Designing a minibinder against a YopX domain protein

The surface this binder covers is a patch of strands and loops on a YopX protein domain-containing protein from Bacillota, where acidic side chains mingle with hydrophobic and small polar ones. The binder is a helical protein of 87 residues.

Target sequence: MKTIDVFQCELNKTIPLEYIGSVKYIGESFGVDSLTNDYEYNIVKDDNGDLKVVDDSEEDYLYDLMNPRPTNNSSLGGKFYYVDDPDGILANVGIEEYNN

Starting binder sequence: QQQQQQEQQLLERYKKLTEKEAKFYLNELRSDVKILKNSKNKSKFKKRLITQQIKRLIDGLKVYALTNPKYRISLIKAIIAFKKIQQ

The two are predicted to dock like this:
Amino acid sequence: MKTIDVFQCELNKTIPLEYIGSVKYIGESFGVDSLTNDYEYNIVKDDNGDLKVVDDSEEDYLYDLMNPRPTNNSSLGGKFYYVDDPDGILANVGIEEYNN
Amino acid sequence: QQQQQQEQQLLERYKKLTEKEAKFYLNELRSDVKILKNSKNKSKFKKRLITQQIKRLIDGLKVYALTNPKYRISLIKAIIAFKKIQQ
């Protein structure tokens, strides 16, 4: 099982979280530290089993993986495409492969 | 003291916002609190997304508010509204 170190605000320290894969975000950049067009992000599984994006803040946060957008709908956001999906988990969620 | 220690932890964990960023964060916070308040028909997952975002915005704004009084009252009002929803 591959892990990456991710900062946990509630623990005030970094911990290893299960690495699931990585995605590229294509769409309108939004937030101050959320998602930026054409950037790649790691997907991890937290202690609750939730899939989270290690976004521009470098902390793991919950996103609608099929429809990443601001919570107030101030933009249409964009789409994730997987770059690395070693166990097929991102594909099983419905995320399409990134193709240049 | 406990309040000073908590403030030190916030300053060490979060980057400082510019005034423009703080204004943007406050507008987003107000919008998200309003959405959560009006969310009785939204799915549990969408409520989790909005709640997560509100907490992110409050934490960033607290760092700004430690040294800049401009938005302190507005931040306090938003925090109260958020806590009232969570009861």

Each variant makes replacements in the best binder so far, called the template, and is compared with it. All structures and binding changes here are computational predictions, not experimental observations.

What happens when binder helix 3 takes Leu49 to Val and Gln52 to Glu? Leu49 rests on target Leu62 and Tyr63, while Gln52 lies against target Tyr61 and Leu62 and hydrogen bonds to the latter's backbone. Predicted binding is weaker, with no reliable pose. A shorter hydrophobic side chain or an added acid near an acidic surface could be responsible.

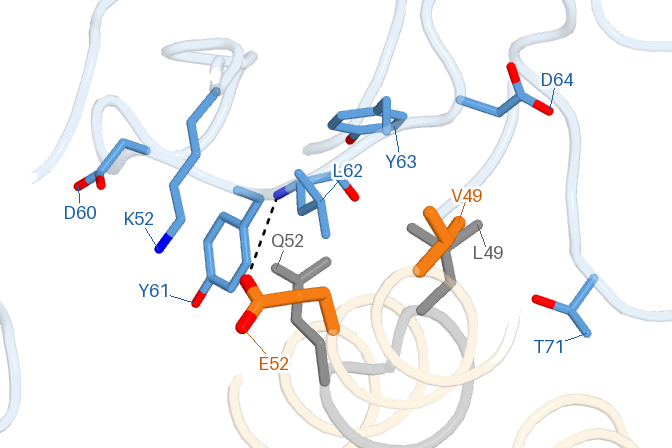
Leu49 to Val and Gln52 to Glu near target Tyr61, Leu62 and Tyr63, with old side chains gray, new ones orange and target residues blue. Only one of the repeated predictions is pictured each time, with dashes for its possible hydrogen bonds; only those that persist from model to model count as bonds in the text.

How does Arg56 to Glu fare? This helix 3 arginine forms salt bridges with target Asp33 and Asp55, hydrogen bonds to the Asp33 backbone and leans on target Tyr61. The replacement is predicted to diminish binding sharply. No dependable complex emerges, but reversing the charge probably turns attraction to the aspartates into repulsion.

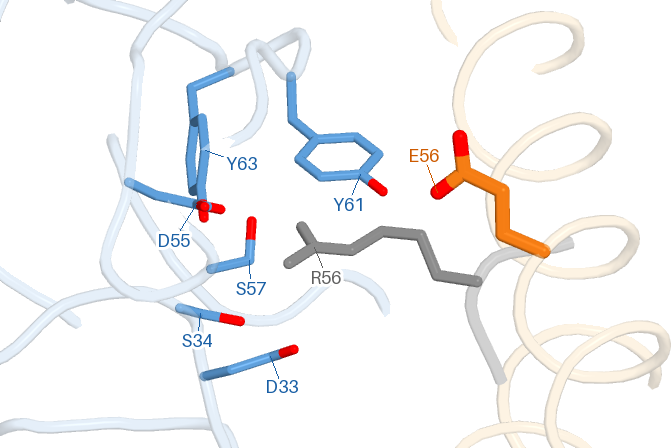
Arg56 to Glu, overlaid on the template's pose, near target Asp33, Asp55 and Tyr61.

What about Tyr25 to Leu with Arg48 to Glu? Tyr25, in helix 2, touches target Val32, and Arg48, in helix 3, pairs with target Asp50 while lying against Leu62. The calculation strongly disfavors this variant and leaves its placement uncertain. An acid facing target Asp50 is a plausible cause, though the lost aromatic ring may also matter.

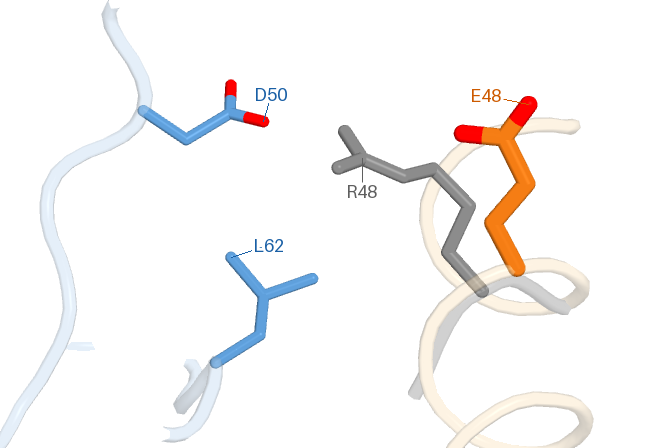
Arg48 to Glu, overlaid on the template's pose, beside target Asp50 and Leu62.

What comes of Lys15 to Ile with Phe45 to Leu? Lys15, in helix 1, only grazes target Val32, whereas Phe45, in helix 3, sits against target Leu62 and Asp64. Predicted binding is much weaker, and the new contacts are unresolved. Leucine may cover this patch less well than a flat ring, but the two effects cannot be separated.

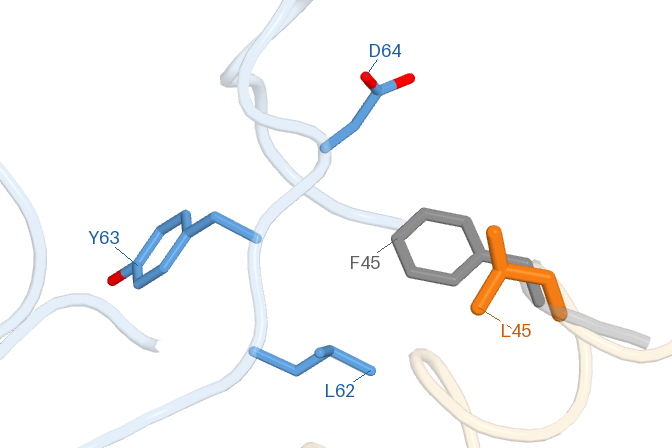
Phe45 to Leu, overlaid on the template's pose, near target Leu62, Tyr63 and Asp64.

What does Ile50 to Glu do? Ile50 extends from helix 3 to meet Thr71 in a target loop. The replacement is predicted to be very damaging, and no trustworthy pose results. Isoleucine likely suits the threonine's methyl group, whereas a carboxylate is costly to shield from water.

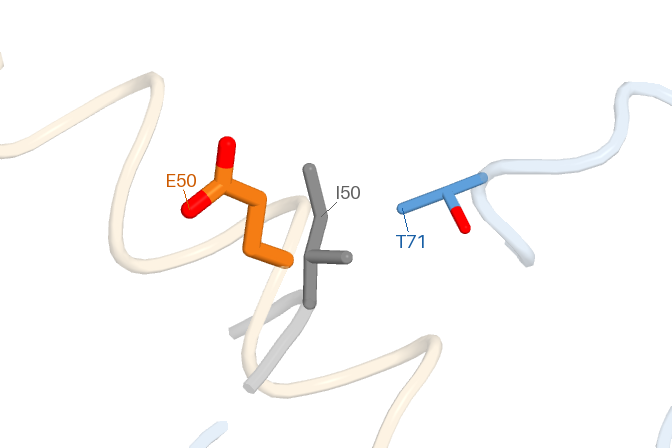
Ile50 to Glu beside target Thr71.

How do Leu49 to His and Ile50 to Lys fare together? Leu49 contacts target Leu62 and Tyr63, and Ile50 contacts target Thr71. The pair is heavily disfavored by the calculation. Its contacts cannot be assigned, but polar side chains presumably disrupt the hydrophobic packing here.

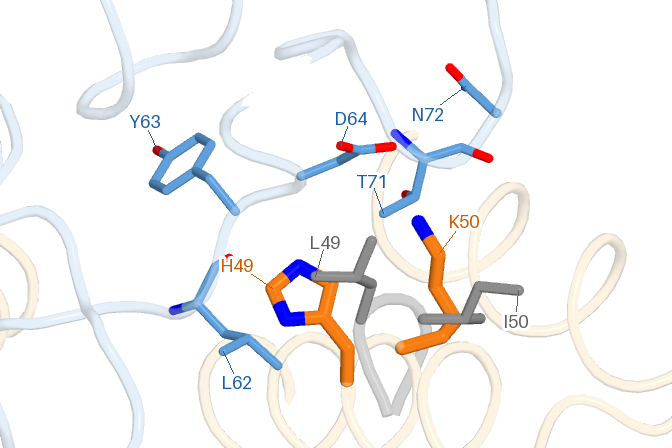
Leu49 to His and Ile50 to Lys, overlaid on the template's pose, near target Leu62, Tyr63 and Thr71.

What follows from Asp59 to Arg with Ser74 to Gly? Neither binder residue, in helices 3 and 4 respectively, has a lasting contact with the target. The combination is predicted to boost binding and becomes the template. Arg59 lies against target Cys9, forms a salt bridge with target Glu59 and hydrogen bonds to target Tyr61, while Gly74 remains unengaged. Trading an acid for a long cation near a target acid is the likelier explanation, although neither replacement is tested alone.

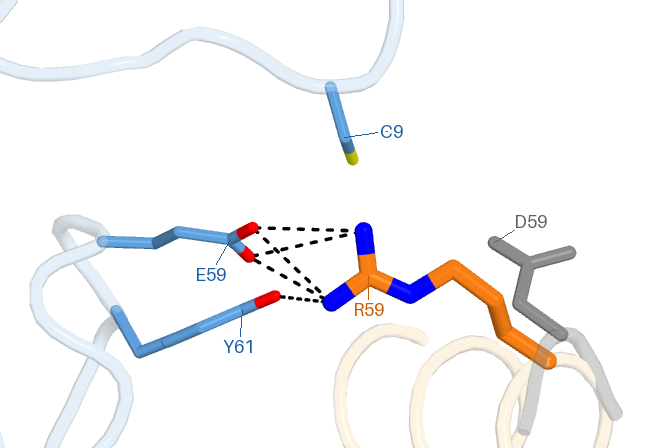
Asp59 to Arg with target Cys9, Glu59 and Tyr61.

What is the effect of Phe45 to Ala? The ring being removed covers target Leu62 and Asp64. Predicted binding is far weaker, without a credible pose. Because this replacement comes alone, it suggests that the ring supplies important packing that a methyl group cannot.

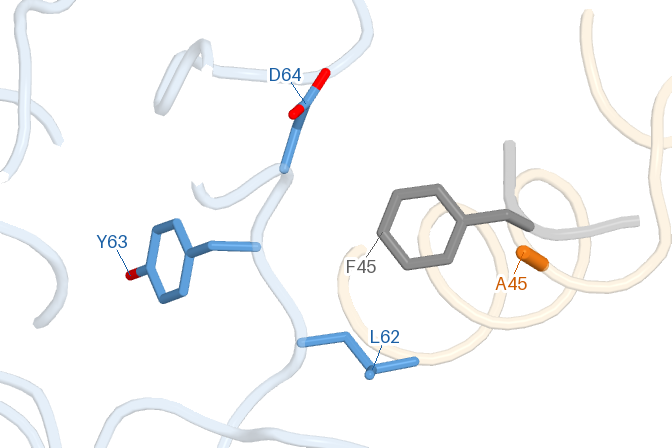
Phe45 to Ala near target Leu62, Tyr63 and Asp64.

What about Asp32 to Gly with Arg56 to Asn? Binder Asp32, in helix 2, hydrogen bonds to target Thr71, and Arg56 bridges target Asp33 and Asp55. This variant is predicted to be severely damaging, and its docking is uncertain. Asparagine lacks arginine's reach and charge, while glycine gives up the hydrogen bond and can loosen a helix, so either may contribute.

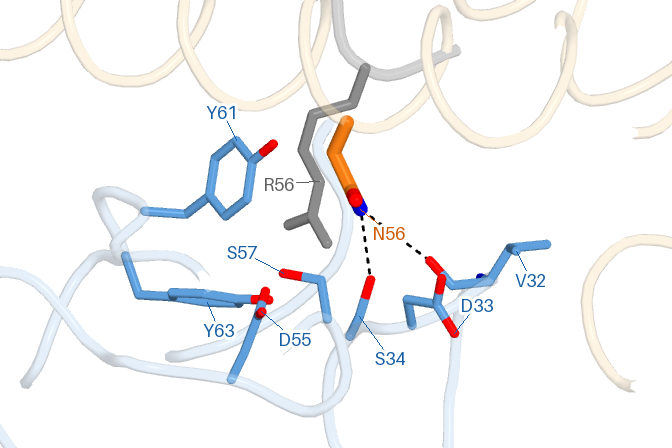
Arg56 to Asn near target Asp33, Asp55 and Tyr61.

How does Gln6 to Lys fare? Gln6, in helix 1, rests against target Phe7. The replacement is favored by the calculation and joins the template. Lys6 keeps that contact and adds packing and a salt bridge with target Glu59. Lysine seems to fit because its hydrocarbon stem can lie on the ring while its charged tip reaches an acid.

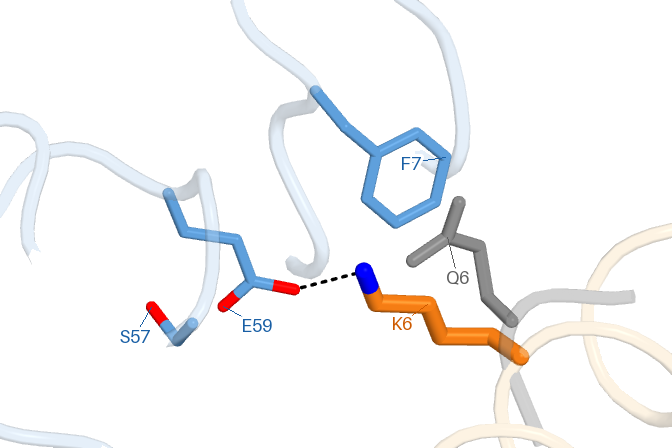
Gln6 to Lys with target Phe7, Ser57 and Glu59.

What happens with Arg59 to Ile and Val63 to Pro? Arg59 engages target Cys9, Glu59 and Tyr61, while Val63, also in helix 3, has no consistent partner. The pair is predicted to diminish binding. Ile59 retains only target Cys9, Pro63 finds no partner, and contacts shift along helices 1 and 2. The lost salt bridge and hydrogen bond may explain this, as may proline's tendency to break helices.

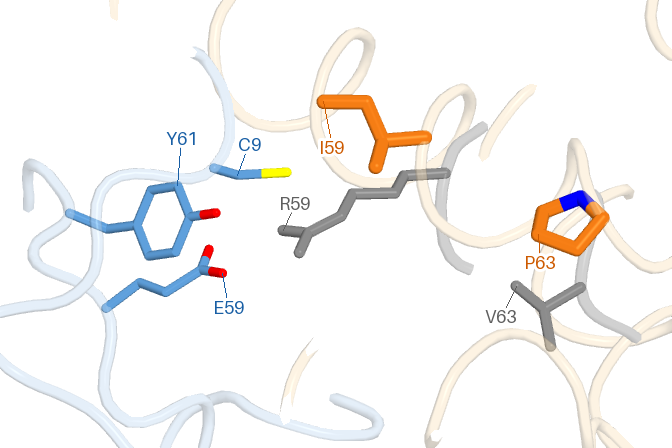
Arg59 to Ile and Val63 to Pro, shown with target Cys9, Glu59 and Tyr61.

What comes of Tyr14 to Trp with Arg56 to Val? Tyr14, in helix 1, touches target Val32, and in this template Arg56 adds a hydrogen bond with target Tyr63 to its earlier contacts. Predicted binding is much weaker. Trp14 still meets Val32, but Val56 keeps only target Tyr61. The missing arginine network is the probable cause, and new contacts from helix 1 apparently cannot compensate.

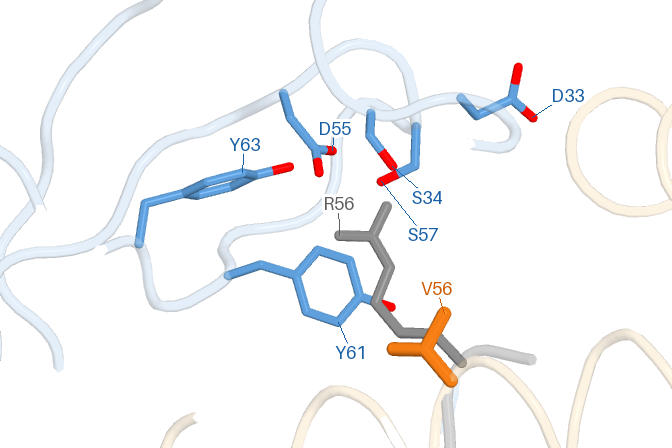
Arg56 to Val near target Asp33, Asp55, Tyr61 and Tyr63.

How do Ile35 to His and Phe45 to Arg fare? Ile35, in helix 2, leans on target Asn72, and Phe45 on target Leu62 and Asp64. The calculation strongly disfavors the pair. His35 merely brushes target Thr71, Arg45 exchanges packing for a hydrogen bond to the backbone of target Tyr63, and binder Glu28 loses its hydrogen bond to target Asn72. Lost packing at either site could outweigh any benefit of added positive charge.

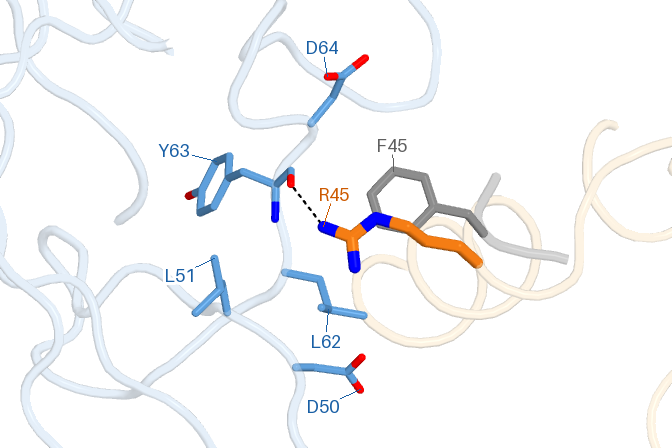
Phe45 to Arg near target Leu62, Tyr63 and Asp64.

What about Ile35 to Leu with Leu66 to Gln? Ile35 contacts target Asn72, while Leu66, in helix 3, makes no persistent target contact. This variant is predicted to be advantageous, and both replacements enter the template. Leu35 stays against Asn72 and Gln66 has no partner. Elsewhere, binder Ser31 gains a hydrogen bond to target Asn72, and binder Arg13 settles against target Val32. Leucine may seat helix 2 better on the loop, though an indirect effect of Gln66 is also possible.

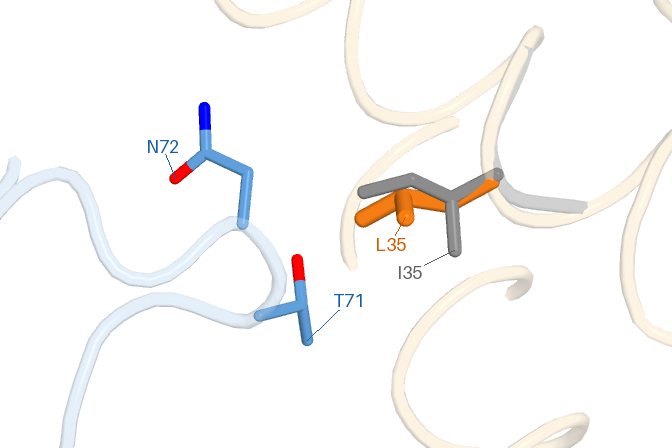
Ile35 to Leu beside target Thr71 and Asn72.

What follows from Glu28 to Ile with Leu49 to Ala? Glu28, in helix 2, hydrogen bonds to target Asn72 and Ser74, and Leu49 covers target Leu62 and Tyr63. The pair is predicted to diminish binding greatly. Ile28 hardly reaches those loop residues, and Ala49 only skims target Leu62 and Thr71, while other contacts come and go. Isoleucine's side chain cannot hydrogen bond and alanine fills little space, so both may contribute.

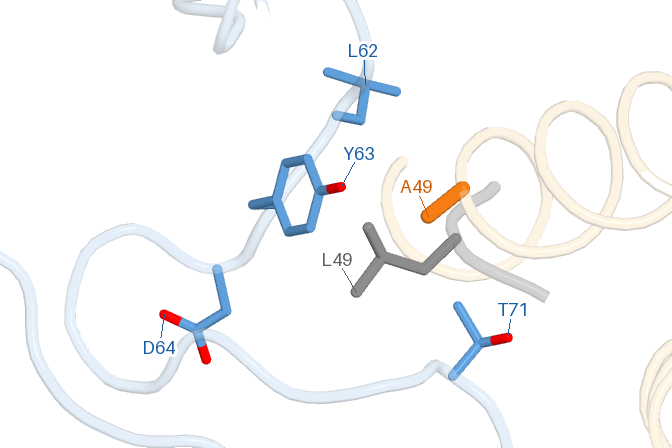
Leu49 to Ala near target Leu62, Tyr63 and Thr71.

What do Leu17 to Phe and Ile50 to Gln do? Leu17, in a binder loop, touches target Val32, and Ile50 touches target Thr71. Predicted binding is far weaker. Both new residues keep those partners, so their own contacts do not explain the result. However, binder Arg13 loses its hold on target Val32, and binder Ser31 its hydrogen bond to target Asn72, perhaps because the bulkier ring or the polar glutamine disturbs the fit.

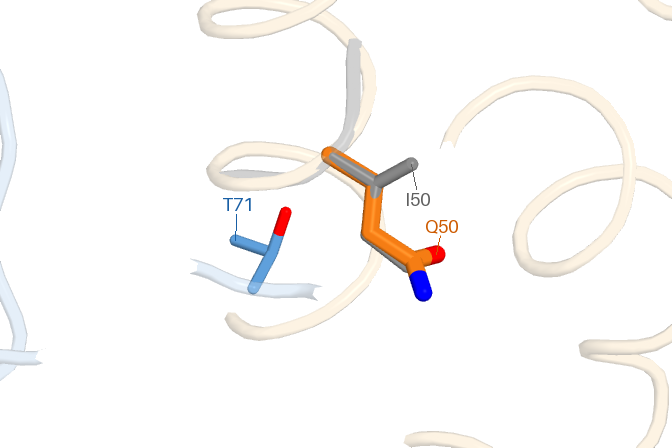
Ile50 to Gln beside target Thr71.

What happens when helix 1 takes Gln3 to Met and Leu10 to Ser? Gln3 lies against target Asn12 and Lys13, and Leu10 against target Phe7, Glu58 and Glu59. The pair is predicted to be tolerated, with binding about unchanged, so the template stays. Met3 has only a glancing contact with target Glu58, while Ser10 hydrogen bonds to target Asp33. That bond may offset the lost packing, or these positions may contribute little.

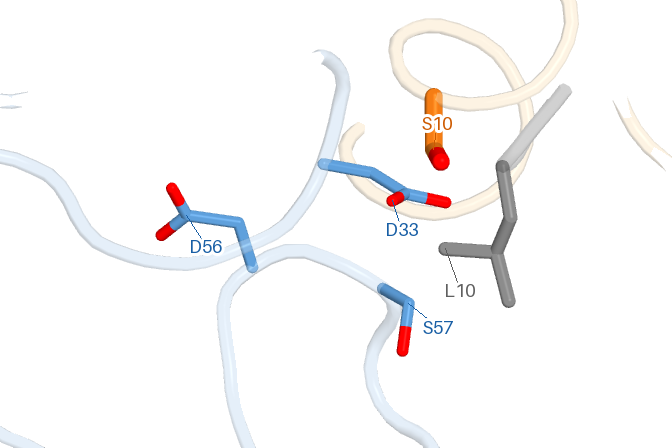
Leu10 to Ser, with the old binder overlaid on the new pose, near target Asp33, Asp56 and Ser57.

The best design overall carries Gln6 to Lys, Ile35 to Leu, Asp59 to Arg, Leu66 to Gln and Ser74 to Gly. Its predicted binding is far stronger than the starting binder's, and its interface is modelled with confidence.

Final binder sequence: QQQQQKEQQLLERYKKLTEKEAKFYLNELRSDVKLLKNSKNKSKFKKRLITQQIKRLIRGLKVYAQTNPKYRIGLIKAIIAFKKIQQ

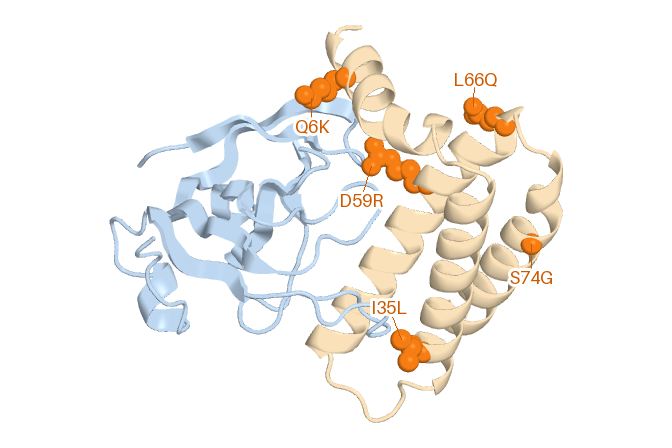
The final complex, with the target pale blue, the binder pale orange and side chains that differ from the start as orange spheres.

For this target, the predictions favor a binder whose helix 3 combines hydrophobic packing with well-placed positive charge. Phe45, Leu49 and Ile50 supply a ring and bulky aliphatic side chains for target Leu62, Tyr63 and Thr71, and binder Gln52 offers an amide to the target backbone. Binder Arg48 meets target Asp50, Arg56 meets target Asp33 and Asp55, and Arg59 meets target Glu59. From helix 1, Lys6 adds another salt bridge, which goes to target Glu58 in the final model.

The favored design also holds the target loop around Asn72 with hydrogen bonds from binder Glu28, Ser31 and Asp32 and packing from Leu35, while binder Tyr14, Leu17 and Tyr25 gather around target Val32. Single replacements give the clearest evidence for Lys6, Phe45, Ile50 and Arg56; the rest depends on paired changes or modelled contacts. The calculations argue against placing acids opposite the target's acids, removing the arginines that reach them, and shrinking the hydrophobic side chains at binder positions 45, 49 and 50 or making them polar.